# Substitutions in a minibinder against an Rrf2 family protein

Target, an Rrf2 family protein: MQLNRTTDYVVRIVYFLSNENRIFTSEEISEAIGCSRGYVISILRKLSKEGLVEVIRGVKGGFRLKKRPDAISLFDVIKIMEDTICINQCLNEEENCNLKATDYCPVRRFYLSLQEQIESELKHMTFEMLRKSGGGADRIF

Starting binder: SESEMLNFLIQAIKYSRNLARSGGSEKEKRKTFLFFKKEIKKKYPDFFELFALIIKFVLSTSQ

Predicted starting complex, target first:
């Protein structure tokens, strides 16, 4: 699992969209998240390509979730971003080992164990549950 | 390093879950959340919103 700053913004955008089932303009989303409109649009188009966001065309158009918040987990969002962001690094577990004892790498095994634990936790965290546990969407962020 | 960051997150999740399961007060949960927010902002600012969201969720879930 490889995390970066874009992943943080993507999670914030999906969380914002999950609070209300309506069409949001890129301007509304940009203002709520606090990043440039162009950056927001690039993220939203990626999410649309991956089937999480619907683009509504026309003068009253914008963006909304294509799936219900209870069908989208933190793992789903992070996985999409890993596949999209890690152009130079594949999260396929190709061992890059320079050690003479190549049959065993305790550091790599420890990392894989941590990754498995985190992924298991994230798969259960749907955006519906995150919204409800926040008490008020604004207080989390 | 990434392994240190992941270990931090796992330990924070475990601590928060144990507090939530043991029936920790809302005051204790709020204190814990504020503590982890400060640590995340200091050590892992690029993941602040993601990690804070995860910890808040774990503290708020009673099972």
């Amino acid at each position: 699992m490889q995390l970066n700053r874009t992943t943080d913004y993507v999670v914030r955008i999906v969380y914002f969209l999950s609070n209300e089932n309506r069409i949001f303009t890129s301007e509304e989303i940009s203002e709520a998240i606090g990043c440039s409109r162009g950056y927001v649009i690039s993220i939203l188009r990626k999410l649309s390509k991956e089937g999480l966001v619907e683009v509504i065309r026309g003068v009253k158009g914008g963006f909304r979730l294509k799936k219900r918040p209870d069908a989208i987990s933190l793992f789903d969002v992070i996985k999409i971003m890993e596949d999209t962001i890690c152009i130079n690094q594949c999260l396929n577990e190709e061992e890059n080992c320079n050690l003479k004892a190549t049959d065993y790498c305790p550091v790599r095994r420890f990392y894989l164990s941590l990754q498995e634990q985190i992924e298991s936790e994230l798969k259960h965290m749907t955006f519906e549950m995150l919204r409800k546990s926040g008490g008020g969407a604004d207080r989390i962020f | 390093s990434e392994s240190e960051m992941l270990n931090f997150l796992i330990q924070a999740i475990k601590y928060s879950r144990n507090l939530a399961r043991s029936g920790g007060s809302e005051k204790e949960k709020r204190k814990t959340f504020l503590f982890f927010k400060k640590e995340i902002k200091k050590k892992y600012p690029d993941f602040f919103e993601l990690f804070a969201l995860i910890i808040k969720f774990v503290l708020s879930t009673s099972q």

All structures and binding outcomes here were computed predictions, not measurements.

## I54→K

Computed binding went down sharply from the starting level when I54, in the binder's third helix, became lysine. The isoleucine had nestled among the target's L74, L122 and M125, whereas the mutant could not be placed reliably. Burying a charge among these nonpolar side chains was probably too costly. The starting binder remained the working design.

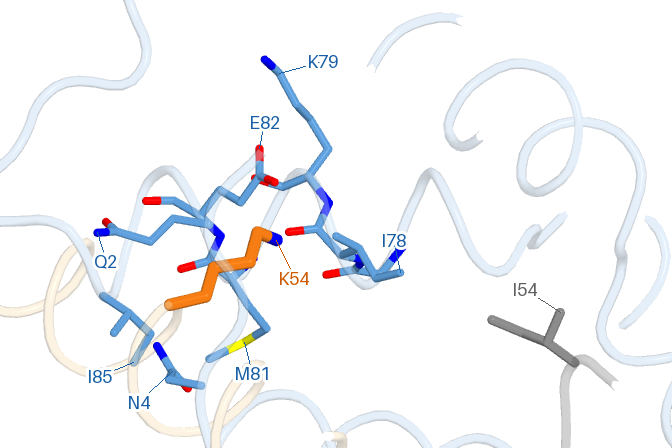
I54→K laid onto the earlier design's pose, with the old side chain gray, the new one orange and target residues, including V77, I78 and M81, blue. Throughout, dashed lines are the polar contacts of just the one model drawn; only those that persist from model to model count as bonds in the text.

## F57→L

The F57→L mutant, also in helix 3, scored far below the working design. Phenylalanine had rested against target M125, M129 and L130, and with leucine no dependable binding arrangement emerged. Since leucine is also hydrophobic, the size or flat shape of the ring seemed to matter.

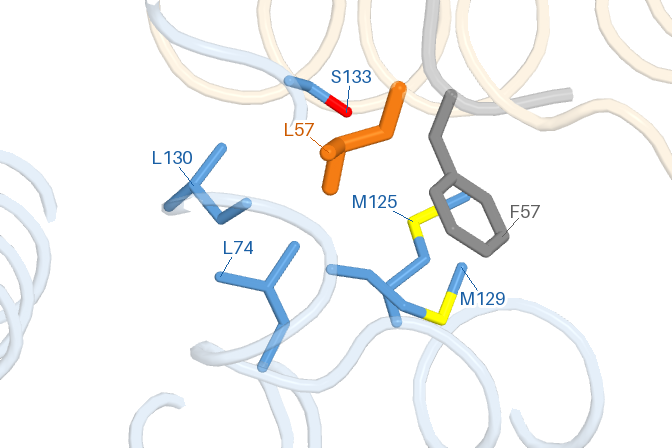
F57→L beside target L74, M125, M129, L130 and S133.

## S3→A

In helix 1, S3→A came out ahead in the prediction and entered the working design. Serine and alanine both only grazed target Y111 and L114, but binder I10 gained a contact with target L114. Alanine favors helices more than serine does, so the benefit may have come from a steadier, better seated helix.

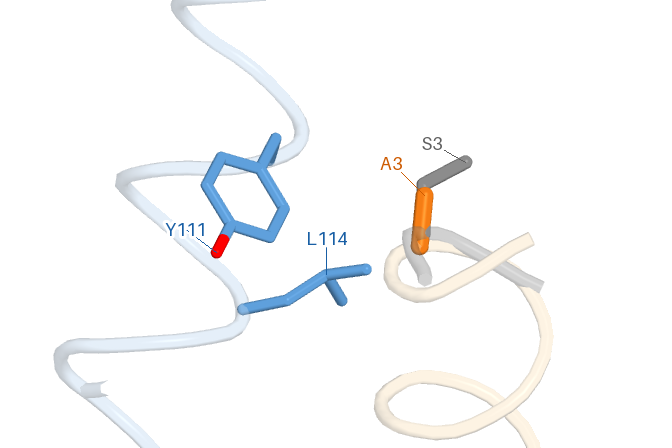
S3→A near target Y111 and L114.

## L34→I

L34→I, in helix 2, scored about level with the working design and was not kept. Leucine had leaned on target I140, which isoleucine scarcely reached. That particular contact apparently contributed little.

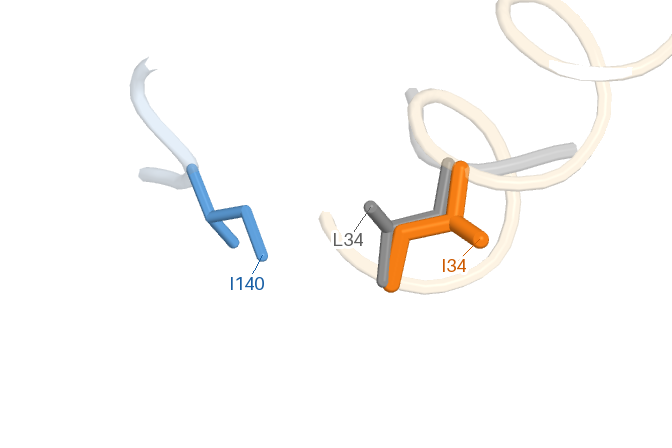
L34→I next to target I140.

## K56→A

With K56→A in helix 3, computed binding went down. Lysine had lain against target G134 and hydrogen-bonded to the backbone of G135 and R139, while alanine merely brushed target A137. Binder K37 and F48 also lost contact with A137, and binder L6 with target L114. A methyl group can make none of lysine's side-chain hydrogen bonds, which plausibly contributed to the decline.

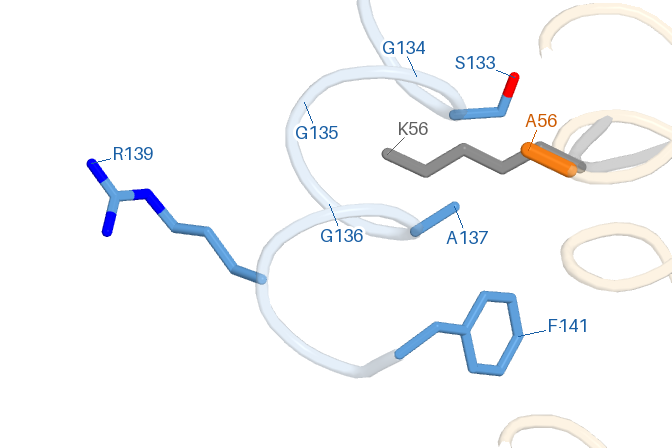
K56→A with target residues including G134, G135, A137 and R139.

## F47→Y

Placing tyrosine at F47, in the loop before helix 3, left the mutant behind in the prediction. The ring still touched target L3 and N4, and the residue added a hydrogen bond to the L3 backbone, so the local contacts did not explain the result. The cost may have arisen in helix 1, where binder E2 and L6 both lost their hold on target Y111.

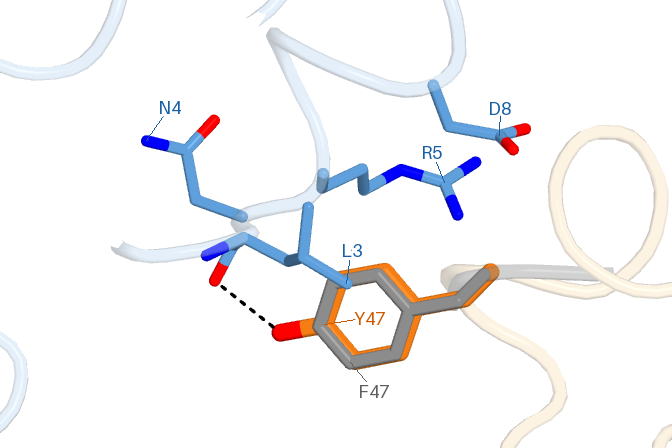
F47→Y alongside target L3, N4, R5 and D8.

## F47→Q

F47→Q, at the same position, scored above the working design and was carried forward with S3→A. Glutamine gave up the contact with target N4 but stayed against L3 and hydrogen-bonded to its backbone. Tyrosine had made such a bond too, so the bond alone could not account for the gain. The slimmer, more flexible glutamine perhaps supplied it without disturbing helix 1, which this time kept its contacts with target Y111.

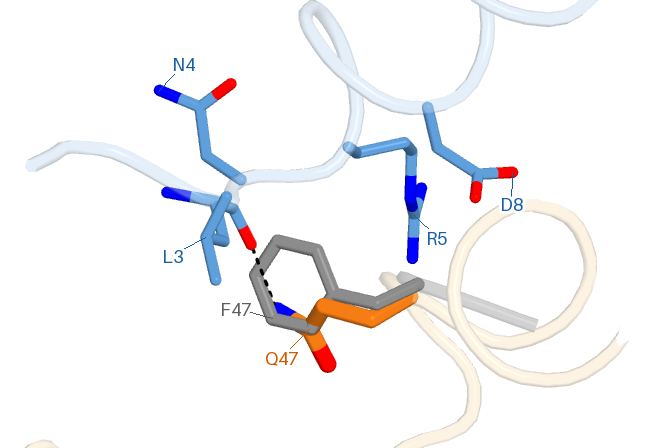
F47→Q alongside target L3, N4, R5 and D8.

## R17→M

The helix 1 substitution R17→M came out far behind in the prediction. Arginine had formed a salt bridge with target E121, which methionine hardly touched. Binder I13 also lost contact with E121, and binder I10 with target L114. Methionine is long but uncharged, suggesting that the charge pair had anchored this stretch of helix.

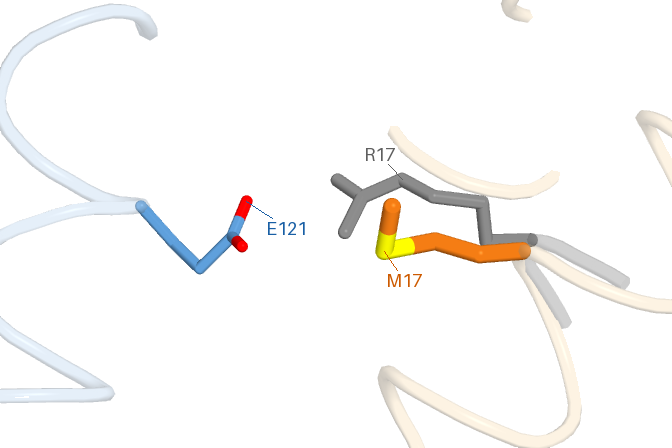
R17→M opposite target E121.

## F57→K

Computed binding fell steeply with F57→K. Lysine still reached target M129 and L130 but not M125, and binder S60 parted from target S133. Together with the leucine mutant, this implied that the patch needed a broad nonpolar surface, which neither a smaller branched side chain nor a thin charged one provided.

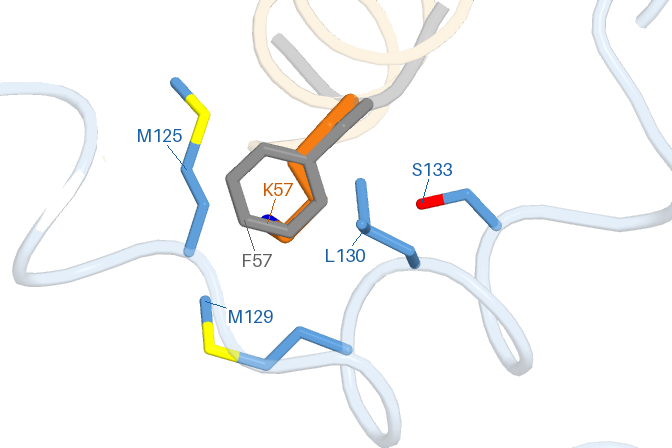
F57→K beside target M125, M129, L130 and S133.

## E49→F

Near the start of helix 3, E49→F raised computed binding and joined the working design. Glutamate had lain against target R12, with a backbone hydrogen bond to target D8. Phenylalanine kept both interactions and also reached target V11, Y15, I140 and F141. Nearby, binder F48 and L53 gained contacts with the target's C-terminal end, although binder K56 and S60 lost some packing. The ring probably filled a largely hydrophobic space that the carboxylate had suited poorly.

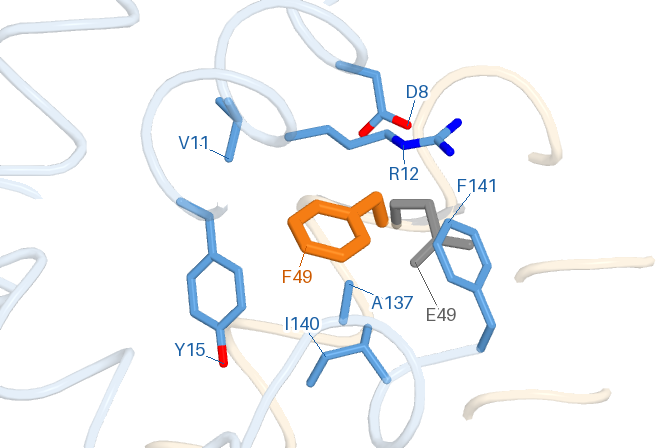
E49→F among target residues including V11, R12, Y15, I140 and F141.

## E2→Q

E2→Q, at the beginning of helix 1, left computed binding essentially unchanged and was not adopted. Glutamine stayed against target Y111 but lacked the hydrogen bond that glutamate had made to it. The bond therefore appeared dispensable while the packing remained.

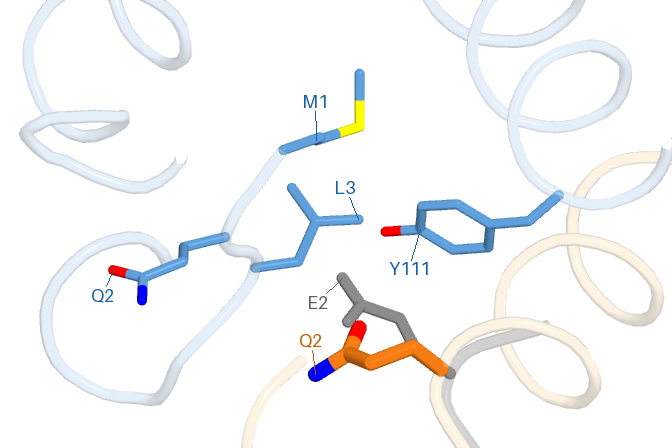
E2→Q with target M1, Q2, L3 and Y111.

## L53→F

The L53→F mutant scored far below the working design. From the middle of helix 3, leucine had touched target Y15, L130 and I140, but phenylalanine retained only Y15. A larger residue making fewer contacts suggested that the rigid ring could not settle into leucine's space.

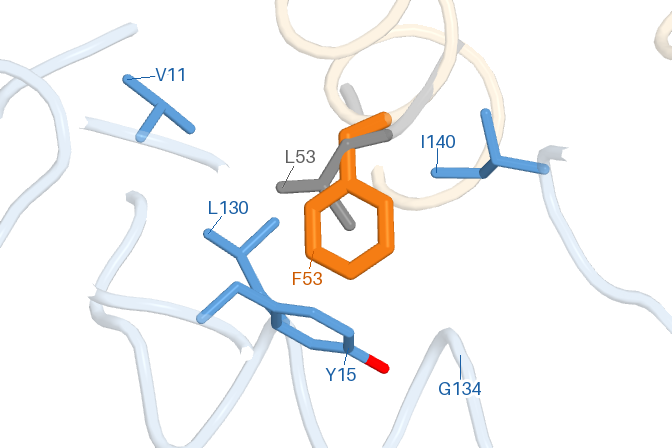
L53→F amid target V11, Y15, L130, G134 and I140.

## L53→V

L53→V came out roughly even in the prediction, so leucine stayed. Valine preserved the contacts with target Y15, L130 and I140, while binder K56 and F57 both picked up target S133. The site seemed to accept a smaller aliphatic side chain much more readily than a ring.

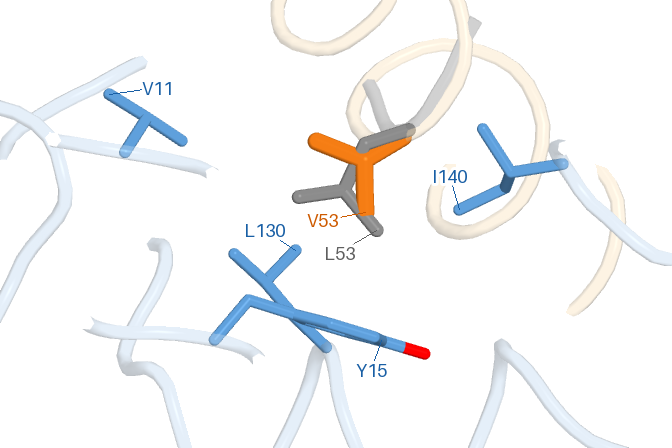
L53→V amid target V11, Y15, L130 and I140.

## L50→F

One helical turn earlier, L50→F scored on a par with the working design and was set aside. Like leucine, phenylalanine contacted target L3, V11, L74 and I78 and made a backbone hydrogen bond to D8. It additionally reached target L122, but binder F51 lost contact with target L3. This pocket appeared to have room for a ring, with gain and loss perhaps cancelling.

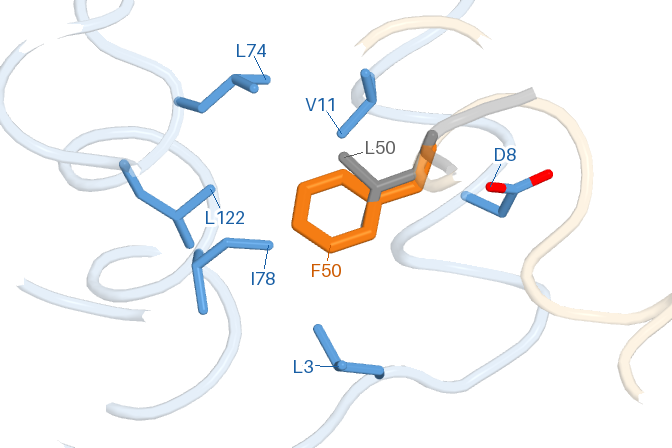
L50→F with target L3, D8, V11, L74, I78 and L122.

## L6→V

Computed binding held about steady with L6→V in helix 1, and the substitution was not retained. Leucine had met target Y111, L114 and Q115, whereas valine met I118 instead. Binder A3 gained packing against target Y111 as binder E2 lost its hydrogen bond there, and binder I54 slipped from target L122. This face of the target seemed to allow more than one nonpolar arrangement.

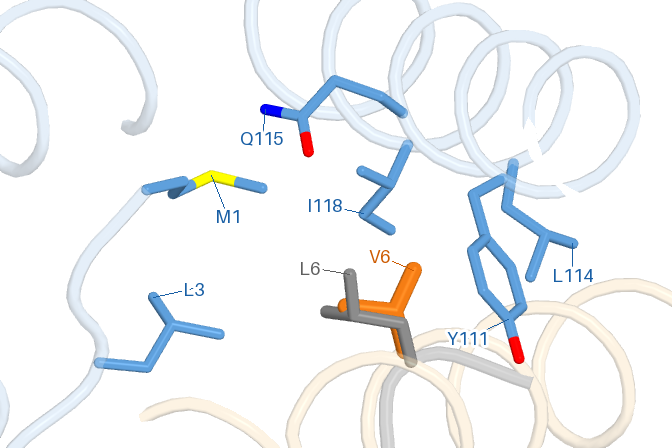
L6→V near target residues including Y111, L114, Q115 and I118.

## L53→W

Tryptophan in place of L53 put the mutant far behind in the prediction. It kept leucine's contacts with target Y15 and I140 but, like phenylalanine, lost L130. Valine had kept L130 and been tolerated, so the likeliest reading was that aromatic side chains were too bulky to sit properly here.

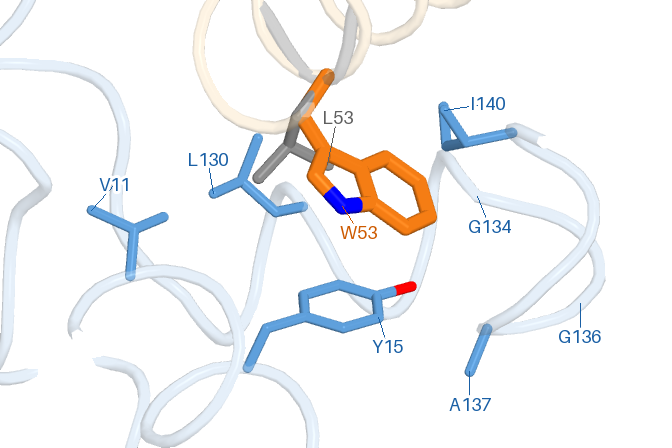
L53→W amid target residues including Y15, L130 and I140.

## D46→Q

The loop substitution D46→Q scored about the same as the working design and was left out. Both side chains rested against target R5, and binder K56 lost contact with target G134 at no evident cost. Aspartate had formed a salt bridge with R5 in the starting complex but no longer did in the working design, which may explain why its charge mattered little.

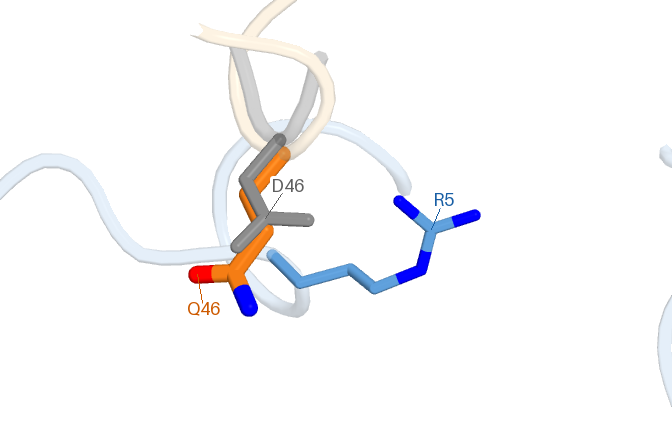
D46→Q next to target R5.

## S3→A, F47→Q and E49→F together

The best design carried these three substitutions and scored far above the starting binder.

Final binder: SEAEMLNFLIQAIKYSRNLARSGGSEKEKRKTFLFFKKEIKKKYPDQFFLFALIIKFVLSTSQ

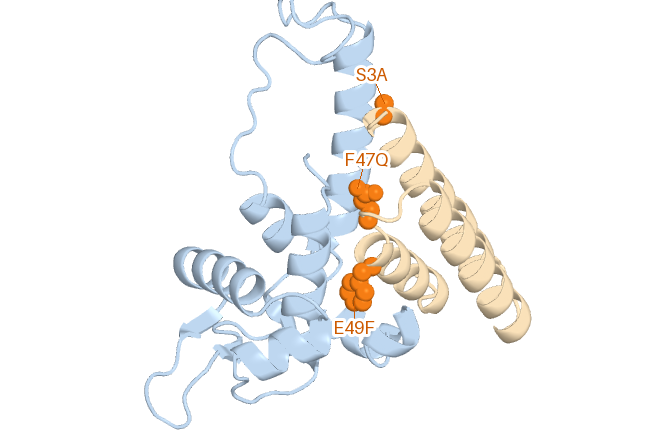
The final complex, with the target pale blue, the binder pale orange and the side chains changed by S3→A, F47→Q and E49→F as orange spheres.

Against this target, the predictions favored a hydrophobic face on binder helix 3, with each side chain sized to its site. That meant phenylalanine at 49, against target V11, Y15, I140 and F141, and at 57, against target M125, M129 and L130. Between them, the models favored leucine or phenylalanine at 50, leucine or valine at 53, and the nonpolar isoleucine at 54.

Around that core, they favored arginine at 17 to pair with target E121, glutamine at 47 to reach the backbone of target L3, and lysine over alanine at 56. Helix 1 did best with alanine at 3 and laid nonpolar residues along target Y111, L114 and I118, while binder positions 2, 6, 34 and 46 tolerated the modest changes tried. The predictions argued against tyrosine at 47 and, most strongly, against lysine at 54 or 57, shrinking 57 to leucine, aromatic bulk at 53 and losing the salt bridge at 17.